Fitting a nanobody to a bacterial MaoC-like dehydratase domain

How can a binder cover a surface where acidic side chains, exposed backbone and greasy patches lie side by side? Burying hydrophobic groups is usually favorable, but a polar group that loses its water needs a new partner. This is the problem posed by our target, the N-terminal of MaoC-like dehydratase domain-containing protein from bacteria, at a site made of a strand, helical segments and loops.

Target sequence: MKAMPPLEEITALAGHQFPGGRYKIEHWENYLLTGCTGGEVLPNNMVHPVAMFHVPIRGANTSIAEMFELGQAESDLSIIPEYYDWEMFEPLIEEVTYDITGKIVTAERRQNDLGQTYDWLQFCFEMRTPDNTLSARVTMAWQFTRNLL

Starting nanobody (VHH): QVQLVESGGGLVQAGGSLRLSCAASGFTVSDYAIGWYRQAPGKQRELVAAISPERIRYYGDSVKGRFTISRGNAKNTVYLQMNSLSVEDTAVYYCARSDNPDYNLFYEELYNYWGQGTQVTVSS

Folding the sequences together gives this model.
């Protein structure tokens, strides 16, 4: 049985910055993503908002697996997505190279209604145009369950 | 019959806050994209905020950071919380529904049903 991570290691994650990076959504990618939704390609080279599900994470040069590892997940099945908050401030446009940042905003140890311990991690990723205009932000909160008993 | 009824408008001082409500009848708000638009005298109607069925939230550039759209499924109502209001926020605010949740909700032409509007006036 795996010991619960020390609380200090979890709370120290608050403020952790991912490497960040740049991401260009190419026409072929938008075409395929849009087709997977069953929709039509949007006018004016606009990217379908479904891109918000993967682009911020990949563009920040991280991955779901690395995010699991940072929170010391016991397994892939030990993570419970609590919520996602997707915010669009401008349309995403094909062939624009976005500057992507990401960080852990909050990291806390909590208990659910059954008295089970979990670590609550909140991630935030932002996409900006080269002129530093905020185009989109995704905030997600995950529960890292701790199965000690 | 699809209806959208806005409420909560009124007079407010600059720096103040106001909460608009869009009560829907004839459909379930969580099944459709719902948007707030505004039109000031002599200006074109502009997007304020929108929320998709998947809860992707869209904001006009002039209101980001100050306004928040949300959805109350129990009351079949969409809300617009407006904070840090200024004179430039004075307008008639309209609630609208789009039948196409897969489109980018910045486009006004995607909205098929519109409410009558509620006046918001911000005094200096």
């Amino acid at each position: 049985m795996k010991a619960m991570p020390p609380l200090e290691e979890i709370t120290a994650l608050a403020g952790h910055q991912f490497p960040g990076g740049r991401y260009k959504i190419e026409h072929w990618e938008n075409y395929l993503l849009t087709g997977c939704t069953g929709g039509e390609v949007l006018p004016n080279n606009m990217v379908h908002p479904v891109a918000m599900f993967h682009v911020p994470i990949r563009g920040a040069n991280t991955s779901i697996a690395e995010m699991f590892e940072l929170g010391q997940a016991e397994s892939d099945l030990s993570i419970i997505p609590e919520y996602y908050d997707w915010e669009m401030f401008e349309p995403l446009i094909e062939e624009v190279t976005y500057d992507i940042t990401g960080k852990i905003v909050t990291a806390e140890r909590r208990q659910n209604d059954l008295g089970q311990t979990y670590d609550w991690l909140q991630f935030c990723f932002e996409m900006r145009t080269p002129d530093n205009t905020l185009s989109a932000r995704v905030t997600m909160a995950w529960q890292f369950t701790r199965n000690l008993l | 019959q699809v209806q959208l009824v806005e409420s909560g408008g009124g007079l407010v001082q600059a720096g103040g806050s106001l909460r608009l409500s869009c009560a829907a009848s004839g459909f379930t708000v969580s099944d459709y994209a719902i948007g707030w638009y505004r039109q000031a005298p002599g200006k074109q109607r502009e997007l304020v905020a929108a929320i998709s069925p998947e809860r992707i939230r869209y904001y006009g550039d002039s209101v980001k950071g100050r306004f928040t759209i949300s959805r109350g499924n129990a009351k079949n109502t969409v809300y617009l919380q407006m904070n840090s209001l200024s004179v430039e926020d004075t307008a008639v605010y309209y609630c609208a529904r789009s039948d196409n949740p897969d489109y980018n909700l910045f486009y006004e032409e995607l909205y098929n049903y519109w409410g009558q509007g509620t006046q918001v006036t911000v005094s200096s």

Every structure and binding effect described here is predicted by computation, and none is measured in a laboratory. Residues are numbered sequentially along each chain, without an antibody numbering scheme.

In the starting model, the binder's CDR2 loop runs along the target strand from Asp85 to Met88. Its CDR3 loop lies against target loop residues, including Leu42, Met46, His48 and Pro91. Each mutant is built from, and compared with, the best design so far, which we call the parent sequence. All changes are in the binder.

1. If the binder undergoes Tyr58Phe and Asn104Trp, its complex with the target is predicted to form far less readily. In the parent sequence, Tyr58 of CDR2 rests on target Met88, and Asn104 of CDR3 lies against target Leu42 and Met46. The mutant cannot be placed reliably, so its contacts are unknown. Tryptophan may be too bulky for the space that asparagine occupies, but the two changes are not separated here. We keep the starting design.

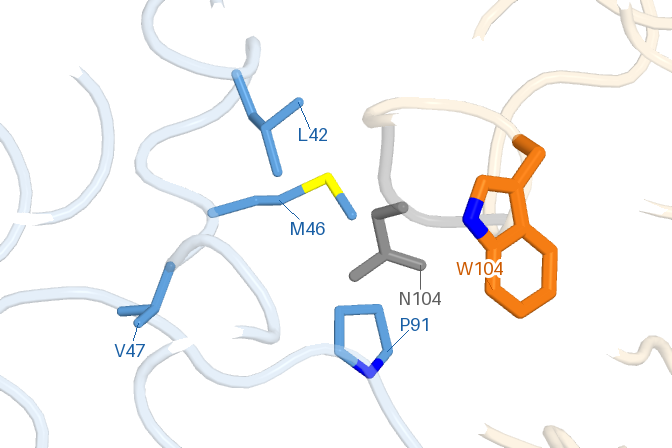
Asn104Trp laid onto the parent's pose, with the old side chain in gray, the new one in orange, and target Leu42, Met46, Val47 and Pro91 in blue. Dashes in these pictures mark polar contacts in a single prediction; a bond that most other predictions lack is treated as absent in the text.

2. The mutant carrying Arg57Leu and Tyr103Glu is classed, by prediction, as strongly affinity-reducing. Binder Arg57 in CDR2 forms salt bridges with target Asp85 and Glu87, while its backbone hydrogen-bonds to that of target Trp86 and Met88. Binder Tyr103 in CDR3 touches target Leu42. No dependable pose emerges afterward. Plausibly, removing a positive charge beside acids and adding a negative one beside a leucine are both poor matches. Neither change is kept.

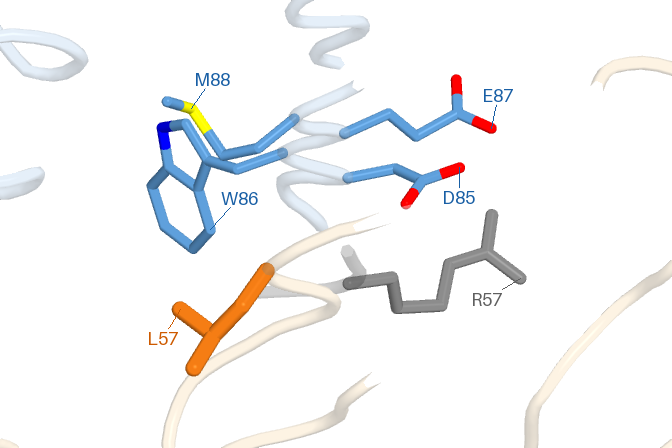
Arg57Leu laid onto the parent's pose, beside target Asp85, Trp86, Glu87 and Met88.

3. For Tyr58Val, Asp102Thr and Tyr107Thr, predicted binding deteriorates sharply relative to the parent sequence. Before the changes, binder Tyr58 covers target Met88. In CDR3, the backbone of Asp102 hydrogen-bonds to target His48, and Tyr107 meets target Pro43 and Met46 while hydrogen-bonding to Asn44. Short, branched replacements may fail to reach these partners, although the model is too uncertain to show this. The parent sequence stands.

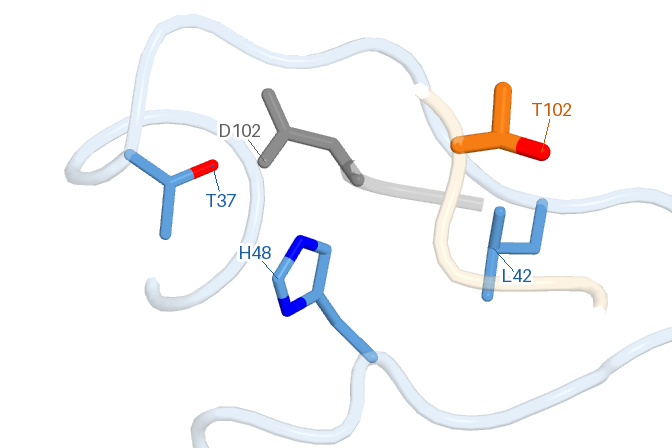
Asp102Thr with target Thr37, Leu42 and His48.

4. With Tyr59Phe and Tyr107Leu, the complex is expected to form more readily. In CDR2, Phe59 keeps the tyrosine's backbone hydrogen bond with target Met88 and its contact with Phe89, and adds packing against target Glu87. Binder Leu107 still covers target Pro43 and Met46 but gives up the hydrogen bond to Asn44. Both changes remove a hydroxyl, which may make these positions cheaper to bury, though this mutant cannot divide the credit. It becomes the parent sequence.

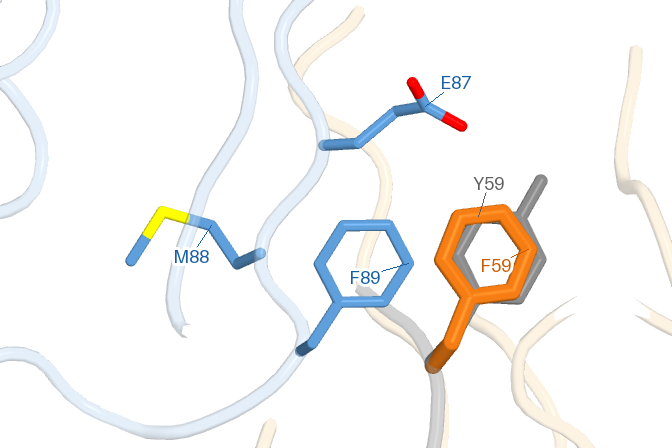
Tyr59Phe with target Glu87, Met88 and Phe89.

5. Combining Arg55Gly, Phe59Tyr and Phe106Trp gives a mutant computed to be strongly affinity-reducing. Arg55 in CDR2 only grazes target Trp86, and glycine makes no lasting contact. Binder Tyr59 keeps the partners of Phe59. In CDR3, Phe106 lies across target Met88, Phe89, Glu90 and Pro91, whereas tryptophan trades Phe89 for Met46. Nearby, binder Tyr103 gains target His48 and Pro49, and target Pro43 passes from binder Leu107 to Asn104. The larger ring may be displacing the loop, but any of the changes could contribute. All are discarded.

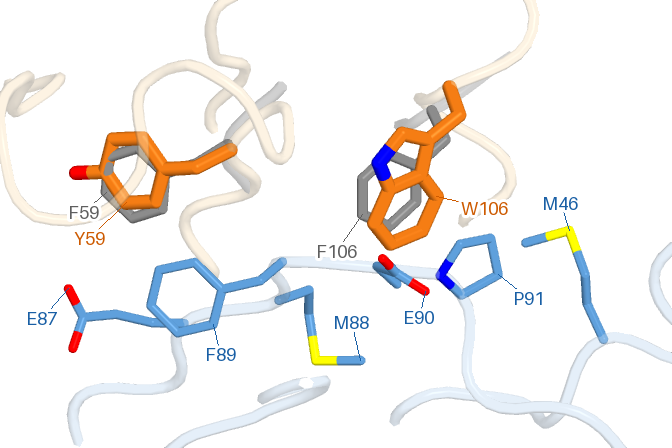
Phe106Trp and Phe59Tyr with target Met46 and the stretch from Glu87 to Pro91.

6. With Phe59Asp and Asp102Arg, modelled binding falls far below that of the parent sequence, which we retain. Binder Phe59 sits against target Glu87 and Phe89, while Asp102 now only brushes target His48 and Pro49. The mutant has no trustworthy pose. Aspartate at 59 would replace a packed ring with a negative charge next to a glutamate, a likely penalty, and the arginine's share is unknown.

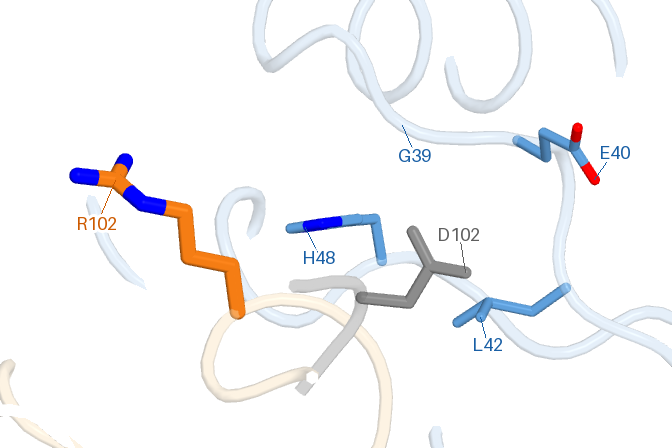
Asp102Arg laid onto the parent's pose, near target Gly39, Glu40, Leu42 and His48.

7. If the binder takes on Glu54Val, Ile56Phe and Asn104Leu, the complex is predicted to form much less readily. In the parent's CDR2, Glu54 skims target Trp86 and Ile56 nestles against target Phe53 and Trp86. Binder Asn104 touches target Met46. No convincing arrangement is found for the mutant, which suggests that extra greasy surface is of little use unless its shape fits. The changes are dropped.

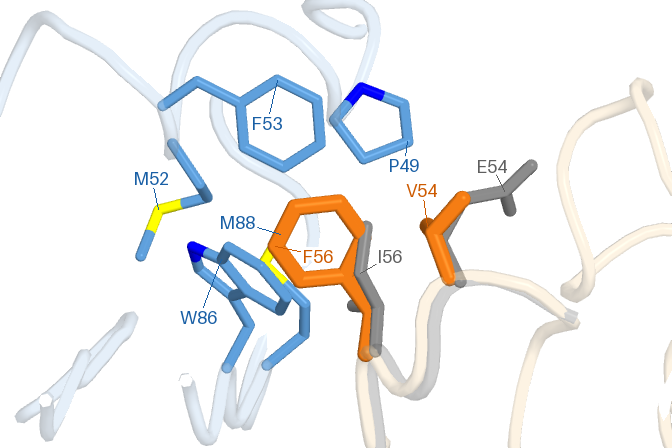
Ile56Phe and Glu54Val laid onto the parent's pose, with target Pro49, Met52, Phe53, Trp86 and Met88.

8. The single mutant Phe106Trp is predicted to be affinity-reducing. Tryptophan retains target Met88, Glu90 and Pro91 but loses Phe89, and binder Leu107 loses target Pro43. The same losses appear in mutant 5, and here they can be traced to one change. The patch seems to suit a phenyl ring better than the broader indole, so Phe106 stays.

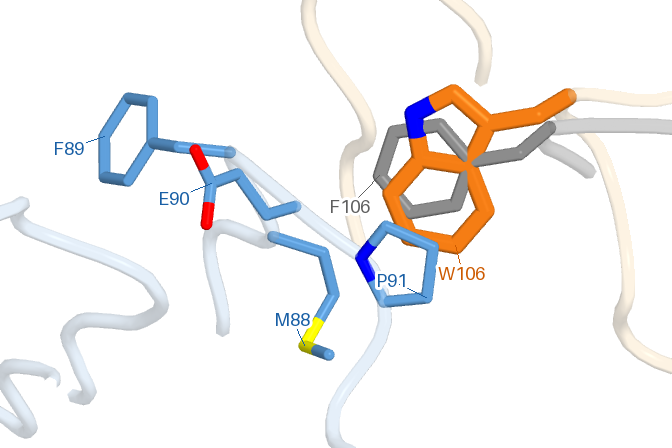
Phe106Trp with target Met88, Phe89, Glu90 and Pro91.

9. For Glu54Trp, Tyr58Phe and Asp102Asn, predicted binding improves on the parent sequence. Binder Trp54 reaches target His48, Val50 and Phe53, and Phe58 adds target Pro49 to its contact with Met88. Where aspartate hardly engaged, binder Asn102 settles against target Gly39, Glu40, Leu42 and His48, hydrogen-bonding to the Glu40 backbone and, through its own backbone, to His48. A neutral amide can donate a hydrogen bond and probably approaches this acidic loop more easily than a carboxylate.

Elsewhere, binder Ile56 gains target Met88, and binder Asn104 gains target Pro49 and a hydrogen bond to the Val47 backbone. All three changes go forward, though a joint gain does not show that each one helps.

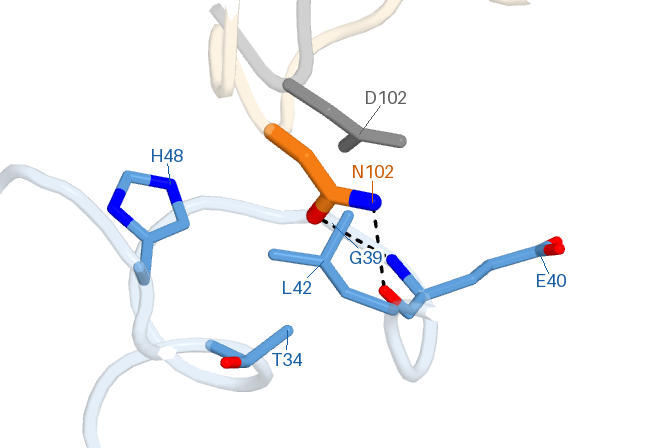
Asp102Asn with target Thr34, Gly39, Glu40, Leu42 and His48.

10. After Arg57Lys, Phe58Tyr and Phe59Tyr, the complex is expected to form far less readily. Binder Lys57 keeps the backbone pairing and the salt bridge to target Asp85, but loses the bridge to Glu87. Binder Tyr58 loses target Pro49, while Tyr59 keeps its partners. Binder Ile56 also parts from target Pro49 and Met88, and Asn102 from target Gly39. Lysine's compact amine may be unable to span the acids as arginine's broad guanidinium does, and the added hydroxyls may compound the cost. The parent sequence is unchanged.

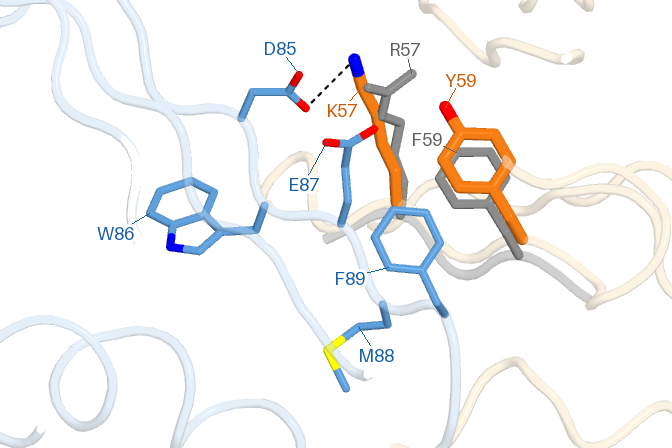
Arg57Lys and Phe59Tyr with the target stretch from Asp85 to Phe89.

11. The reversion Trp54Glu is classed as affinity-enhancing in the prediction. Glutamate keeps target Phe53 but gives up His48 and Val50. Binder Tyr103 gains target His48 and Pro49, while binder Asn102 loses its packing against target Gly39 and Glu40 and its backbone hydrogen bond to His48. These mixed shifts do not clearly explain the gain, although removing the indole may leave room for Tyr103. By inference, the benefit in mutant 9 comes from Tyr58Phe, Asp102Asn or both. This mutant becomes the parent sequence.

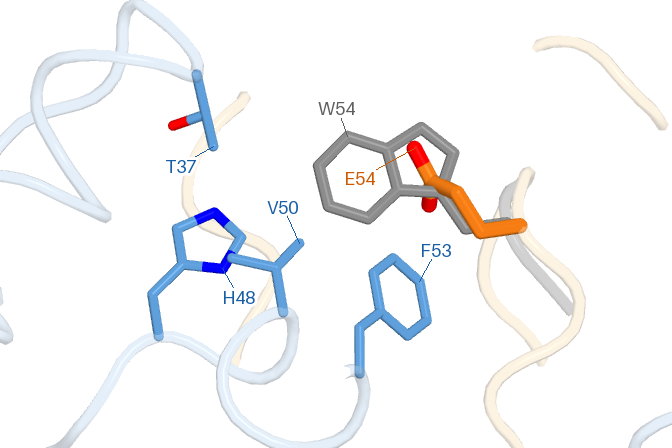
Trp54Glu with target Thr37, His48, Val50 and Phe53.

12. With Leu107Tyr, computed binding deteriorates greatly. Leucine lies against target Leu42 and Met46, whereas tyrosine keeps Met46, loses Leu42 and recovers the hydrogen bond to target Asn44. Aliphatic packing appears to be worth more here than a polar bond for which water can compete. This also suggests that Leu107 contributes to the gain in mutant 4. We keep the leucine.

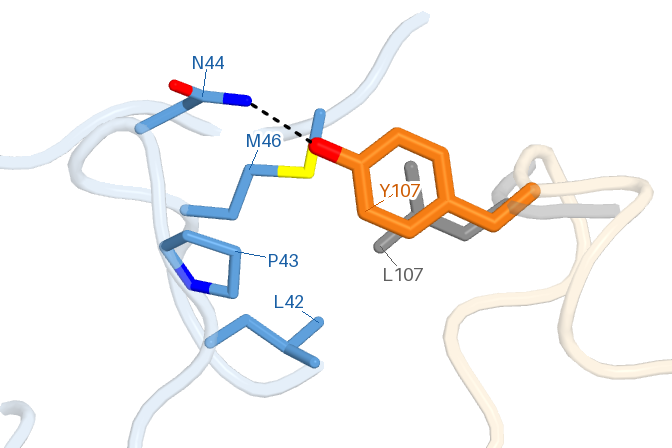
Leu107Tyr with target Leu42, Pro43, Asn44 and Met46.

13. If the binder undergoes Arg57Gly and Pro101Leu, its complex is predicted to form far less readily. Glycine removes the side chain that bridges target Asp85 and Glu87. Pro101, in the parent's CDR3, fits against target Gly38 and Gly39 and hydrogen-bonds through its backbone to His48. Both changes allow more backbone freedom and could loosen their loops, but there is no reliable pose to check this against. Neither is adopted.

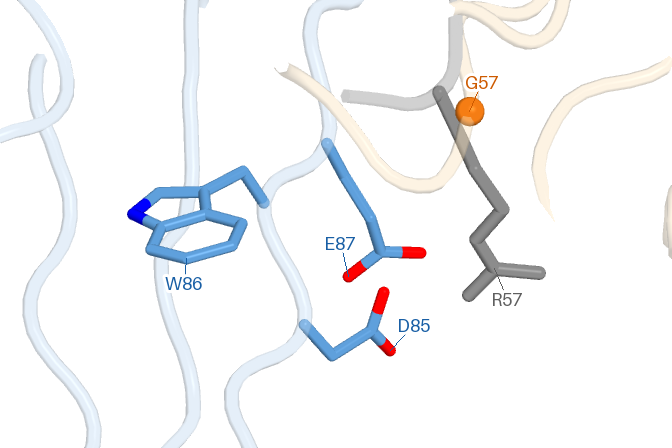
Arg57Gly laid onto the parent's pose, beside target Asp85, Trp86 and Glu87.

14. The mutant Tyr103Gly is predicted to be strongly affinity-reducing. Tyrosine covers target His48 and Pro49, while glycine scarcely reaches Pro49. Binder Pro101 also loses its contacts with target Gly38, Gly39 and His48. A restored backbone hydrogen bond from binder Asn102 to target His48, and packing of binder Leu107 against target Pro43, do not compensate. The ring probably both supplies surface and positions its loop, and it is retained.

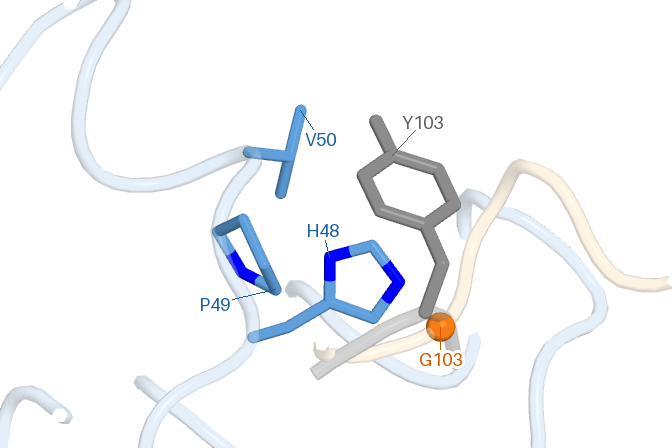
Tyr103Gly with target His48, Pro49 and Val50.

15. For Tyr103Phe with Phe106Gln, expected binding drops steeply from that of the parent sequence. The first change takes a hydroxyl from the ring over target His48 and Pro49. The second puts a flexible amide where a phenyl ring spans target Met88 to Pro91. Losing that ring is the larger chemical step, but the mutant's placement is uncertain and neither change is tested alone. Both are set aside.

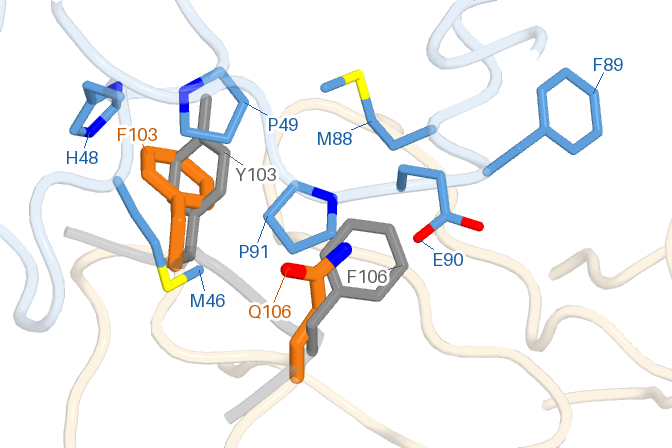
Phe106Gln and Tyr103Phe with target Met46, His48, Pro49 and the stretch from Met88 to Pro91.

16. With Ile56Tyr and Arg57Met, the complex is computed to form much less readily. Binder Ile56 is now surrounded by target Pro49, Phe53, Trp86 and Met88, a hydrophobic niche that tyrosine may overfill. Methionine preserves much of arginine's length but offers no charge to target Asp85 and Glu87. These remain inferences, as no credible complex is obtained. The parent sequence stays.

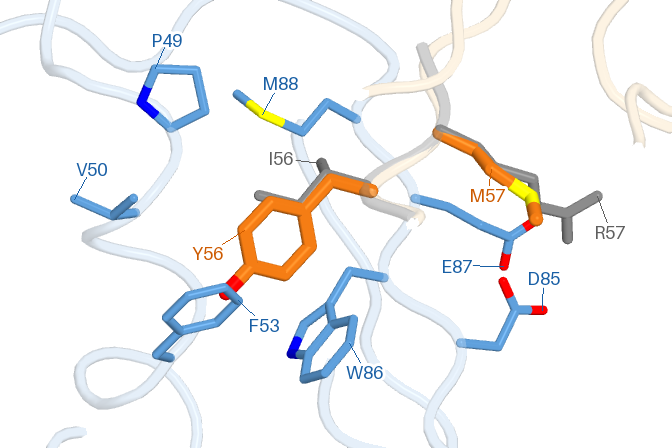
Ile56Tyr and Arg57Met laid onto the parent's pose, with target Pro49, Val50, Phe53 and Asp85 through Met88.

17. The mutant with Glu54Leu, Phe106Trp and Leu107Tyr is modelled as strongly affinity-reducing. Binder Leu54 touches target Phe53 just as glutamate does. Binder Trp106 again misses target Phe89, and Tyr107 exchanges target Leu42 for Pro43 and a hydrogen bond to Asn44. Binder Pro101 loses its contacts, although Asn102 regains its backbone bond to target His48. The result agrees with the separate penalties in mutants 8 and 12 and says little about Leu54. Nothing is carried forward.

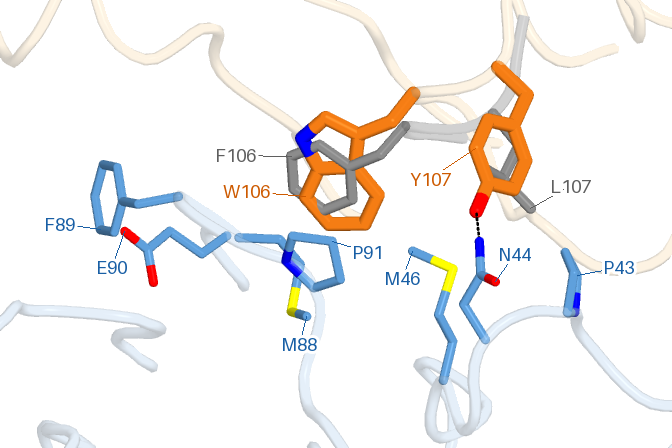
Phe106Trp and Leu107Tyr with target Pro43, Asn44, Met46 and Met88 through Pro91.

18. For Arg55Gly, Arg57Lys and Phe59Tyr, predicted binding deteriorates relative to the parent sequence. Binder position 55 remains in marginal contact with target Trp86, and position 59 keeps its partners. Lys57 once more holds target Asp85 but loses Glu87, while binder Asn104 loses target Met46 and its hydrogen bond to the Val47 backbone. The recurring loss of a salt bridge argues for arginine, although lysine is only ever tried alongside Tyr59. We keep the parent sequence.

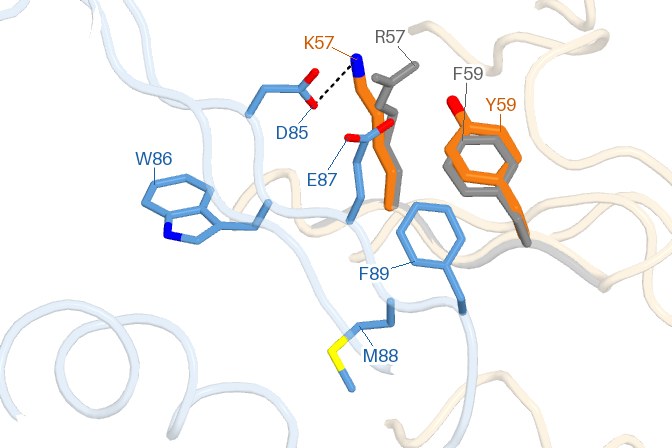
Arg57Lys and Phe59Tyr beside target Asp85, Trp86, Glu87, Met88 and Phe89.

The best design overall is mutant 11, which differs from the start by Tyr58Phe, Tyr59Phe, Asp102Asn and Tyr107Leu. Its interface is modelled with confidence, and it is predicted to bind far better than the starting nanobody.

Final sequence: QVQLVESGGGLVQAGGSLRLSCAASGFTVSDYAIGWYRQAPGKQRELVAAISPERIRFFGDSVKGRFTISRGNAKNTVYLQMNSLSVEDTAVYYCARSDNPNYNLFLEELYNYWGQGTQVTVSS

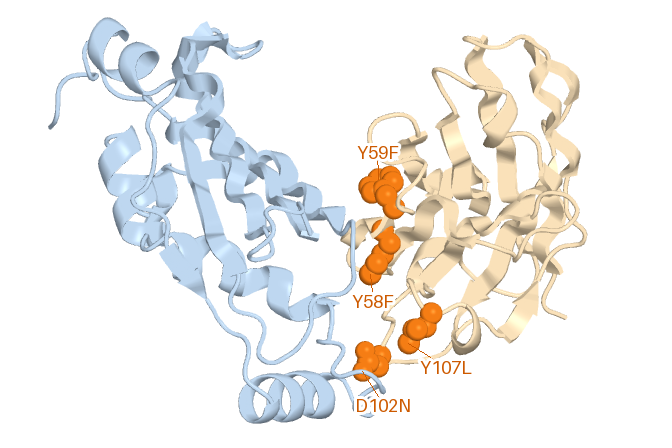
The whole final complex, with the target in pale blue, the binder in pale orange and the side chains that differ from the start as orange spheres.

For this target, the predictions favor a CDR2 that pairs its backbone with target Trp86 and Met88 through binder positions 57 and 59. Arginine at 57 reaches both target Asp85 and Glu87, isoleucine at 56 fits the neighboring hydrophobic niche, and phenylalanines at 58 and 59 cover target Pro49, Met88 and Phe89. These side-chain preferences rest on combined changes, so each is tentative. At 54, a direct comparison favors glutamate over tryptophan, even though the larger residue touches more of the target.

In CDR3, single changes give the clearest guidance. The predictions favor tyrosine over glycine at 103 against target His48 and Pro49, phenylalanine over tryptophan at 106 along target Met88 to Pro91, and leucine over tyrosine at 107 against target Leu42 and Met46. Less directly, they support proline at 101 and small neutral amides at 102 and 104, which hydrogen-bond to the backbone of target Glu40 and Val47. They argue against removing the positive charge at 57, placing acids at 59 or 103, and crowding 56, 104 or 106 with larger rings.